User: The target is a bacterial glycosyltransferase family 9 protein.

Target sequence: MHRAEQWRALATAMGWDLPRFASESHGVRSGRRIVIHTGAGHPVRRWPIERYHALAARLRAEGWEPSLVDDTVSDLDTLVDVLSTADRFIGNDSGPGHLAALLDVPTFTIFGPQRPELFAPQHPDAAWIEGAPCEYKPCFDACRFAQPDCLLSLSVDSVWSRVQAWLARQPRT

Starting minibinder sequence: FSEEFVRSLLEIFREYPGISMEDLDEFFRIYSLLAFAYRERVEELGLDPEGEREYRREFEEYLLEFAREFFERRRRRR

Predicted structure:
């Protein structure tokens, strides 16, 4: 089938420059549980844990119920169970966010080195914040600097502001 | 994506219990590129609702085949 050939060619190509796309809304979750996944397969994509703790504290002050989960949850069935109960997901550019989107959980993604146009989770209510520009972006986890300033430039205040705006769009059902 | 697709994909994941977070990250990185290309093609083709359902079904079938091959290769490299 000609479409399968196009997709197969794409699967073998890495790092092409693509235009952005749009998503449509799938559904509504009205509860207040937020799963915050702090892990990622590569350290360069992990927003600092102390900042996730500060974000969680702000969420609790607003009446949300955040739970922090990390890579110690390595059993896929357990991860799926945790994500399935969430009303919202916040995390790094990593697999759990995409899995949350597959499970129809709205996602907020903190992006460092990668382009959200290509790698944002596929959910109509997905949102993100993008760190400072880098001339080597996308570096595909091979950061040439001592640490990923594109990600580390994202303060708790800036992330919180975007998360608040994203949460304010919660539909009533 | 259809509920049948999600269920099938999760069943494939269970067939490979040694999936690491790095493997999951890489799978979804490729998945995201394929999904982006798929959505561009849907927009470009201007399909009616029935055509969109058929095209999505074809894409979902391809993704399941890709998932099996991807994780099978990772298991063999371990």
């Amino acid at each position: 089938m000609h479409r399968a050939e196009q997709w197969r060619a794409l699967a073998t190509a890495m790092g092409w420059d693509l235009p952005r796309f749009a998503s449509e809304s799938h559904g509504v979750r009205s509860g207040r549980r937020i799963v915050i996944h702090t892990g990622a397969g590569h350290p360069v994509r992990r927003w600092p844990i102390e900042r996730y703790h500060a974000l969680a504290a702000r969420l609790r002050a607003e009446g949300w119920e955040p739970s922090l989960v990390d890579d110690t949850v390595s059993d896929l069935d357990t991860l799926v169970d945790v994500l399935s109960t969430a009303d919202r997901f916040i995390g790094n550019d990593s697999g759990p966010g995409h899995l949350a989107a597959l499970l129809d959980v709205p996602t907020f993604t903190i992006f460092g080195p990668q382009r959200p146009e290509l790698f944002a989770p596929q959910h109509p209510d997905a949102a993100w914040i993008e760190g400072a520009p880098c001339e080597y972006k996308p570096c595909f986890d091979a950061c040439r600097f001592a640490q990923p300033d594109c990600l580390l430039s994202l303060s708790v205040d800036s992330v919180w502001s975007r998360v608040q705006a994203w949460l304010a769009r919660q539909p009533r059902t | 994506f259809s509920e049948e697709f999600v269920r099938s994909l999760l069943e494939i994941f269970r067939e490979y219990p040694g999936i690491s977070m790095e493997d999951l990250d890489e799978f979804f990185r490729i998945y995201s590129l394929l999904a982006f290309a798929y959505r561009e093609r849907v927009e470009e083709l201007g399909l009616d609702p029935e055509g969109e359902r058929e095209y999505r079904r074809e894409f979902e079938e391809y993704l399941l085949e890709f998932a099996r091959e991807f994780f099978e290769r990772r298991r063999r490299r371990r």

All structures and outcomes here come from computational prediction, and none is measured. What do the binder substitutions R14K and L34I do?

Expert: The design ranks level with the start, which remains the baseline. On the binder's first helix, R14 forms a salt bridge with target D77, whereas lysine only grazes it. On the second helix, I34 loses the leucine's contact with target A11. The pose shifts and binder L24 gains target L76, which may offset the losses.

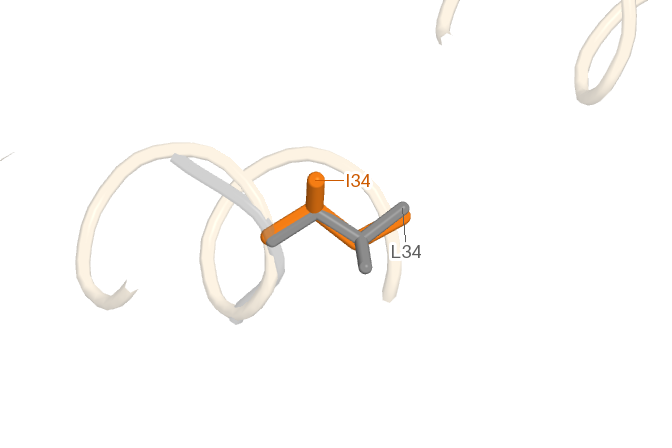
L34I, with the old binder laid onto the new pose, shows the old side chain in gray and the new in orange, while target residues, blue in close-ups, are too distant to draw. Dashes in these pictures mark polar contacts in a single prediction; the text goes by what most predictions agree on, which may be fewer bonds.

User: What about R29D with A35G?

Expert: This design ranks far higher and becomes the baseline. Both positions lie on the second helix. Binder R29 pairs with target D141 but sits near the positive target R45. Aspartate instead forms a salt bridge with R45, replacing the one from binder D25, and hydrogen-bonds to target Q114. Matching R45's charge probably helps, despite the acidic target D93 and D141 nearby. However, G35 drops a contact with target Q122 and the pose moves, so the credit is uncertain.

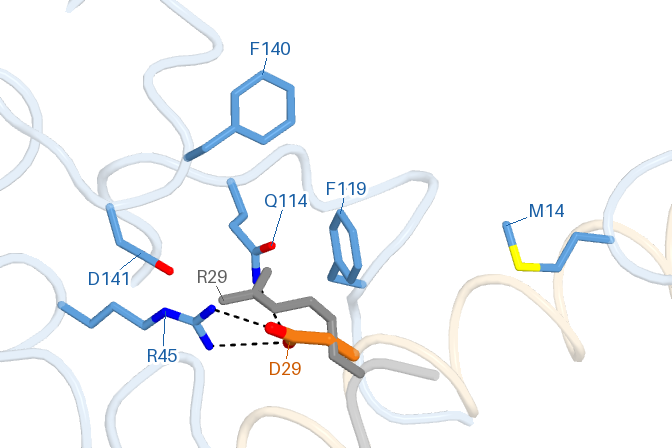
R29D is shown with target R45, Q114, F119 and D141.

User: How do R41N, V42W and E69Y fare?

Expert: They rank lower, so the baseline stays. Late in the second helix, binder position 41 swaps a faint contact with target W16 for one with target L10. Binder V42 brushes target L18, while tryptophan rests against target R20. Position 69, on the third helix, makes no lasting contact either way. The pose shifts, but these contacts don't explain the drop.

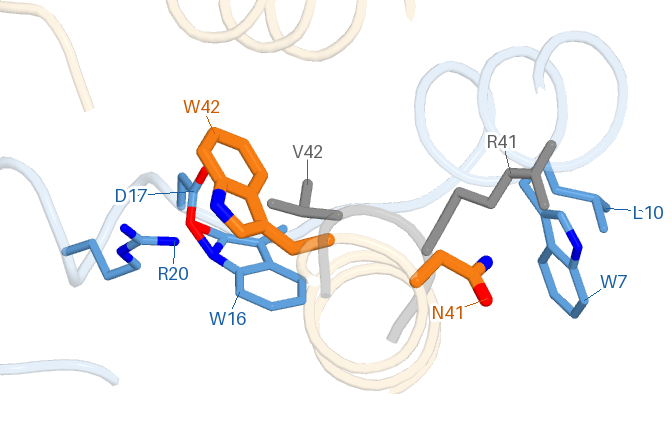
R41N and V42W appear near target L10, W16 and R20, with the old binder laid onto the new pose.

User: And F13L, G35Y and Y38A?

Expert: The design ranks higher, and all three carry forward. Binder L13 keeps the phenylalanine's contact with target L76 but loses target L99. Binder Y35 lies against target F21 and Q122, where glycine holds nothing. Binder Y38 touches that same F21, whereas A38 meets target L18 in a shifted pose. Moving the aromatic ring a helical turn earlier may suit this surface, though no substitution is isolated.

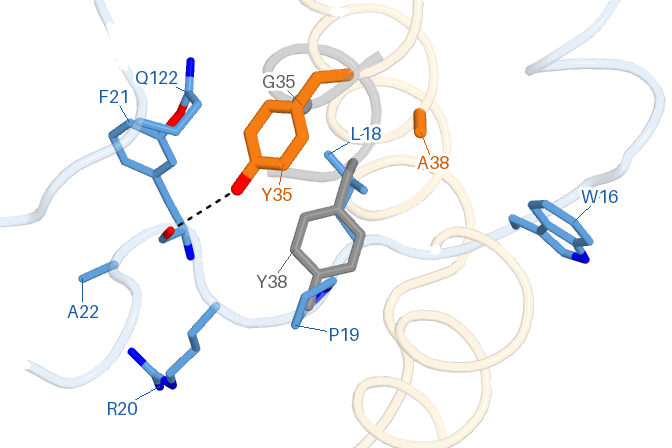
Y38A and G35Y are drawn with target L18, F21 and Q122.

User: What happens with F36I, A37Q and Y62H?

Expert: The ranking is essentially unchanged, and so is the baseline. Binder I36 still sits against target L118, and H62 against target W16, suggesting that both sites accept smaller side chains. Binder position 37 trades a slight touch on target A11 for contact with target W7 as the pose moves.

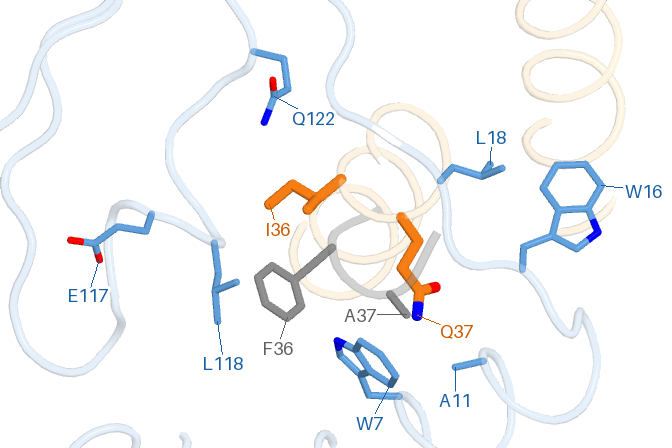
F36I and A37Q are shown among target W7, A11 and L118.

User: What about P17A, F28L and L45G?

Expert: This design ranks far lower and is set aside. In the baseline, binder F28 nestles among target G95, H98, L99 and L102, the loop residue P17 skims target S74, and L45 has no stable partner. The variant cannot be placed confidently, so its contacts are unknown. Leucine may fill the ring's site poorly, but losing a proline and putting glycine in a helix could also disturb the fold.

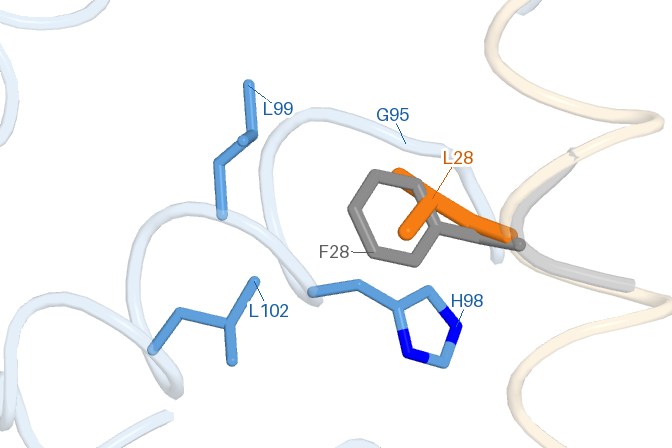
F28L appears with target G95, H98, L99 and L102, with the variant laid onto the earlier design's pose.

User: And F28Y with L47F?

Expert: That ranks far below the baseline. Binder Y28 meets the same four target residues as phenylalanine, and F47, in a loop, adds contact with target D17. Binder L10 loses target V80. The tyrosine hydroxyl may be unwelcome in a largely nonpolar site, although L47F could share the blame.

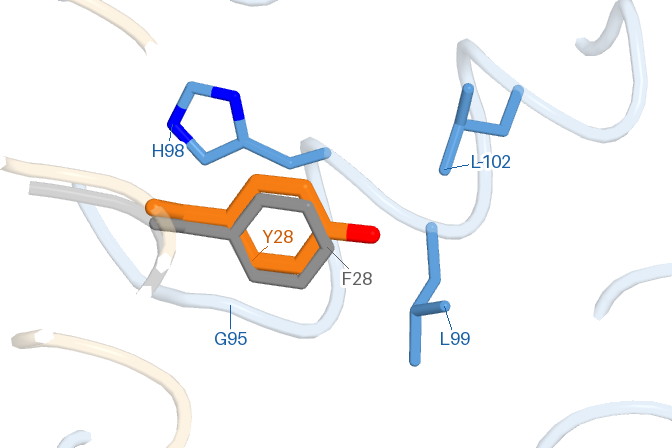
F28Y is shown with target G95, H98, L99 and L102.

User: How do D29R, R56E and E58L compare?

Expert: The design ranks lower. Binder R29 reaches target F140 and D141 but gives up the aspartate's bonds to target R45 and Q114. Binder D25 pairs with R45 again and loses its hydrogen bond to target S94. On the third helix, position 56 moves from grazing target P19 to touching target F21, while 58 stays unengaged. Together with the earlier R29D design, this suggests that aspartate suits position 29.

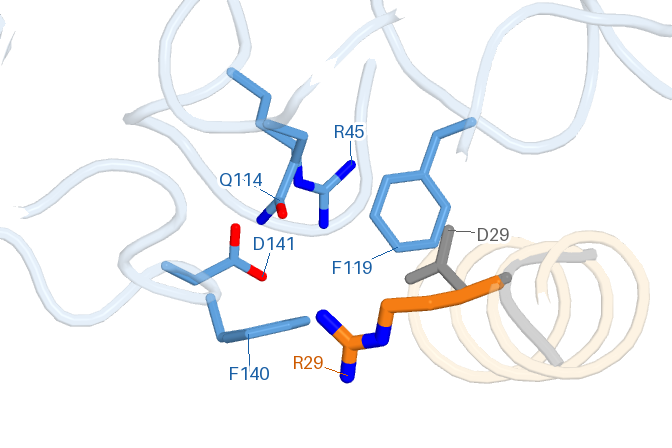
D29R is drawn with target R45, Q114, F140 and D141.

User: What do L34V and R56L do?

Expert: They rank lower too. Binder V34 touches target W16, where leucine has no steady partner, and binder L56 sits more firmly against target P19 than arginine does. These added contacts don't account for the result. Valine's weaker preference for helices is one possible cost.

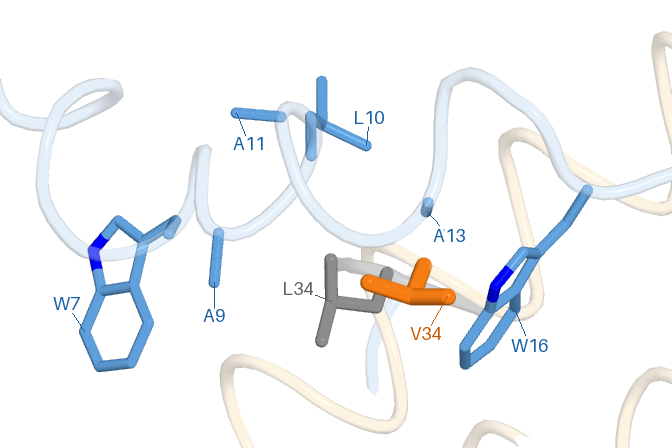
L34V appears near target W7, A11 and W16.

User: What about M21T, D25S and E58V?

Expert: The design ranks far lower. Early in the second helix, binder M21 spans target A40, G41, D71 and P96. Threonine hydrogen-bonds to D71 and keeps P96 but loses the other two. Binder D25 hydrogen-bonds to target S94 and the backbone of target G41 and G95, and serine keeps only the G95 bond. Position 58 remains out of contact, and the pose shifts. The shorter side chains probably lack the reach to tie these target segments together.

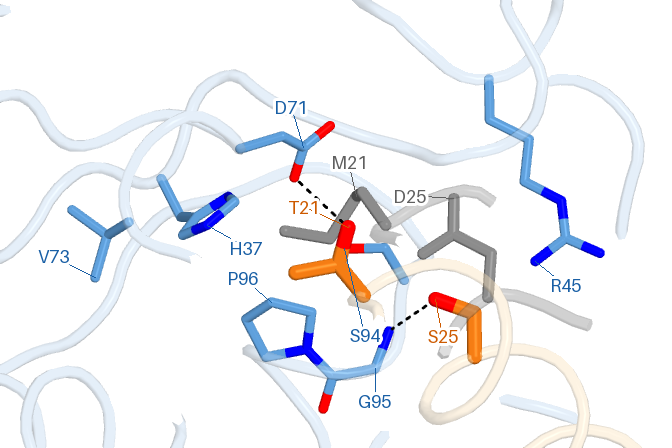
M21T and D25S are shown with target D71, S94, G95 and P96.

User: And F28L, L33Y and E58D?

Expert: Together they rank far lower, with no reliable placement on the target. The baseline has binder F28 in its nonpolar site, L33 on target F119 and E58 free. Both designs containing F28L lose a dependable pose, which points toward the missing ring without proving it responsible.

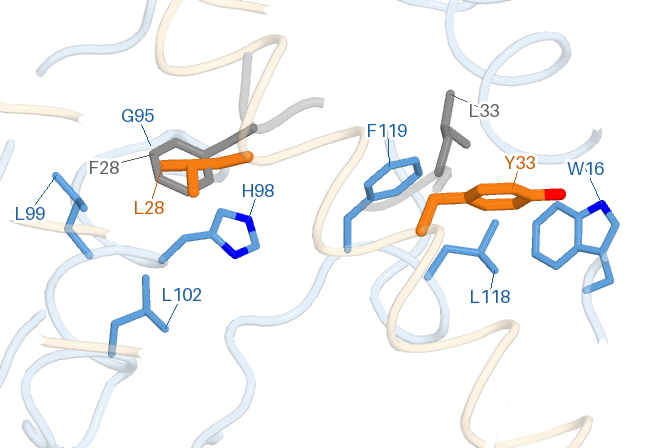
F28L and L33Y are drawn with target H98, L99, L102 and F119.

User: How does a design with F28K, L33E and R41Q do?

Expert: It ranks far lower. Binder K28 forms a salt bridge with target D93, but approaches the positive target R45 and abandons target L99 and L102. Binder E33 leaves target F119 and just brushes target R8, while position 41 stays unengaged. Binder D25 and D29 also lose hydrogen bonds to target S94 and Q114, respectively. The new charge pair seems a poor exchange for this nonpolar packing.

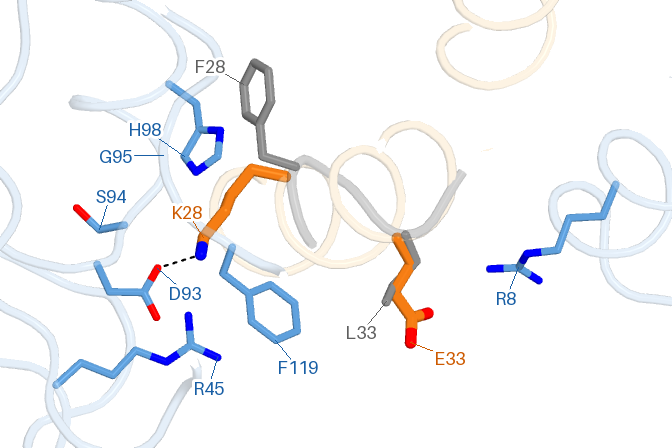
F28K and L33E appear with target R8, R45, D93 and F119.

User: What about L24V and E58R?

Expert: That design ranks lower. Binder L24 rests against target G95, which the shorter valine scarcely reaches, and neighboring D25 loses its hydrogen bond to target S94. Binder R58 gains only a glancing contact with target D17. Leucine's length may help seat this part of the helix.

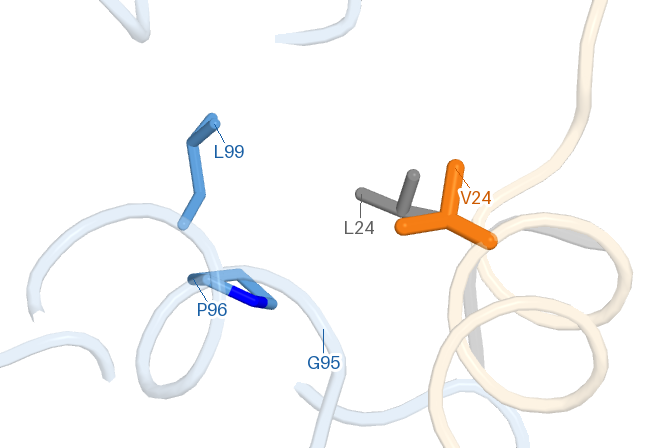
L24V is shown with target G95, P96 and L99.

User: And E22R, E26D and Y31Q?

Expert: This one ranks higher and becomes the baseline. Binder E22 hardly reaches target G41, whereas arginine hydrogen-bonds to its backbone and lies against target H42. Binder D26 hydrogen-bonds to H42, where glutamate has no steady contact, and D25 gains a bond to the H42 backbone. Binder Q31 replaces the tyrosine's light touch on target L102 with a hydrogen bond to target Q122. The richer polar network plausibly explains the gain, though the three contributions cannot be separated.

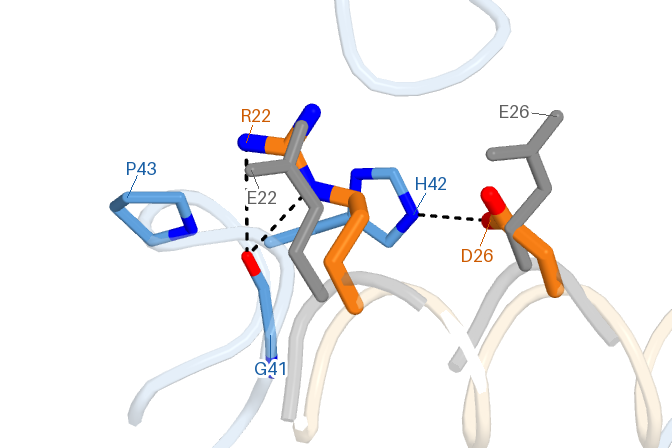
E22R and E26D are drawn with target G41, H42 and P43.

User: What happens with V6A and A38P?

Expert: The design ranks far lower. Binder A6 retains little of the valine's contact with target L102, and P38 leaves target L18 to graze target W7 and L10. The pose shifts, and binder M21 loses target D71, while R22 and D25 lose hydrogen bonds to target G41 and S94, respectively. Proline may distort the second helix, which would explain such distant losses.

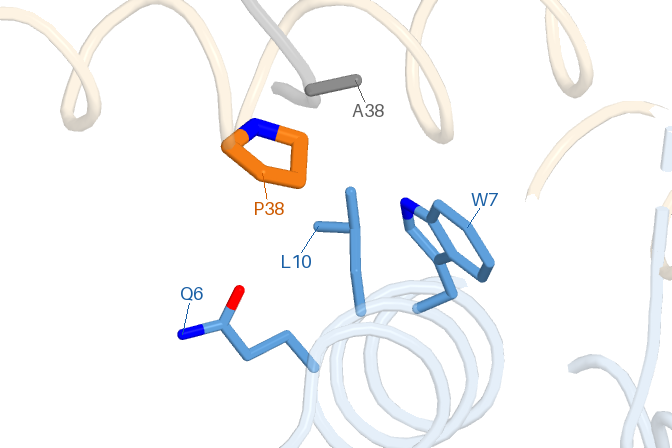
A38P appears near target Q6, W7 and L10, with the old binder laid onto the new pose.

User: Which design is best overall?

Expert: The one carrying F13L, E22R, E26D, R29D, Y31Q, A35Y and Y38A relative to the start. It ranks far higher than the starting design, and its predicted interface is confident.

Final sequence: FSEEFVRSLLEILREYPGISMRDLDDFFDIQSLLYFAARERVEELGLDPEGEREYRREFEEYLLEFAREFFERRRRRR

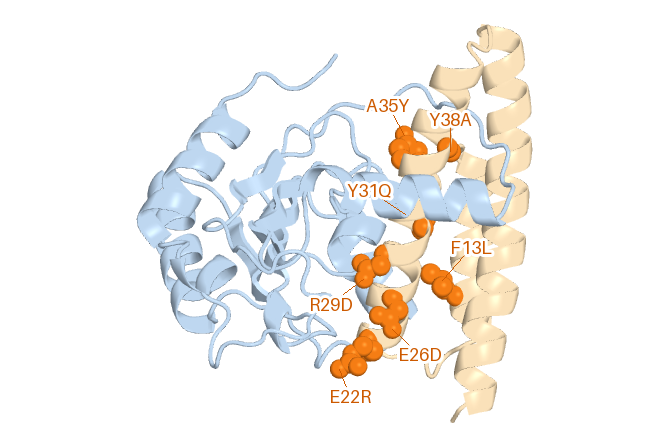
The whole final complex shows the target in pale blue and the binder in pale orange, with side chains that differ from the start as orange spheres.

User: What does this target want from a binder?

Expert: The predictions favor an interface carried by the binder's second helix, though grouped substitutions leave individual roles inferred. Its nonpolar center is F28 against target G95, H98, L99 and L102, supported by the long side chains of binder M21 and L24, with L33 on target F119.

The favored polar side chains are binder R22, D25 and D26 along target G41 and H42, with D25 also bonding to target S94 and G95. Binder D29 complements target R45 and Q114. Farther along, binder Q31 and Y35 meet target Q122, and a small A38 accompanies Y35's contact with target F21. The first helix adds nonpolar contacts through V6, L10 and L13.

The predictions disfavor designs that replace F28 with leucine, tyrosine or lysine, shorten positions 21, 24 or 25, restore arginine at 29, or put proline within the second helix. Extra contacts at the edges do not by themselves raise the ranking.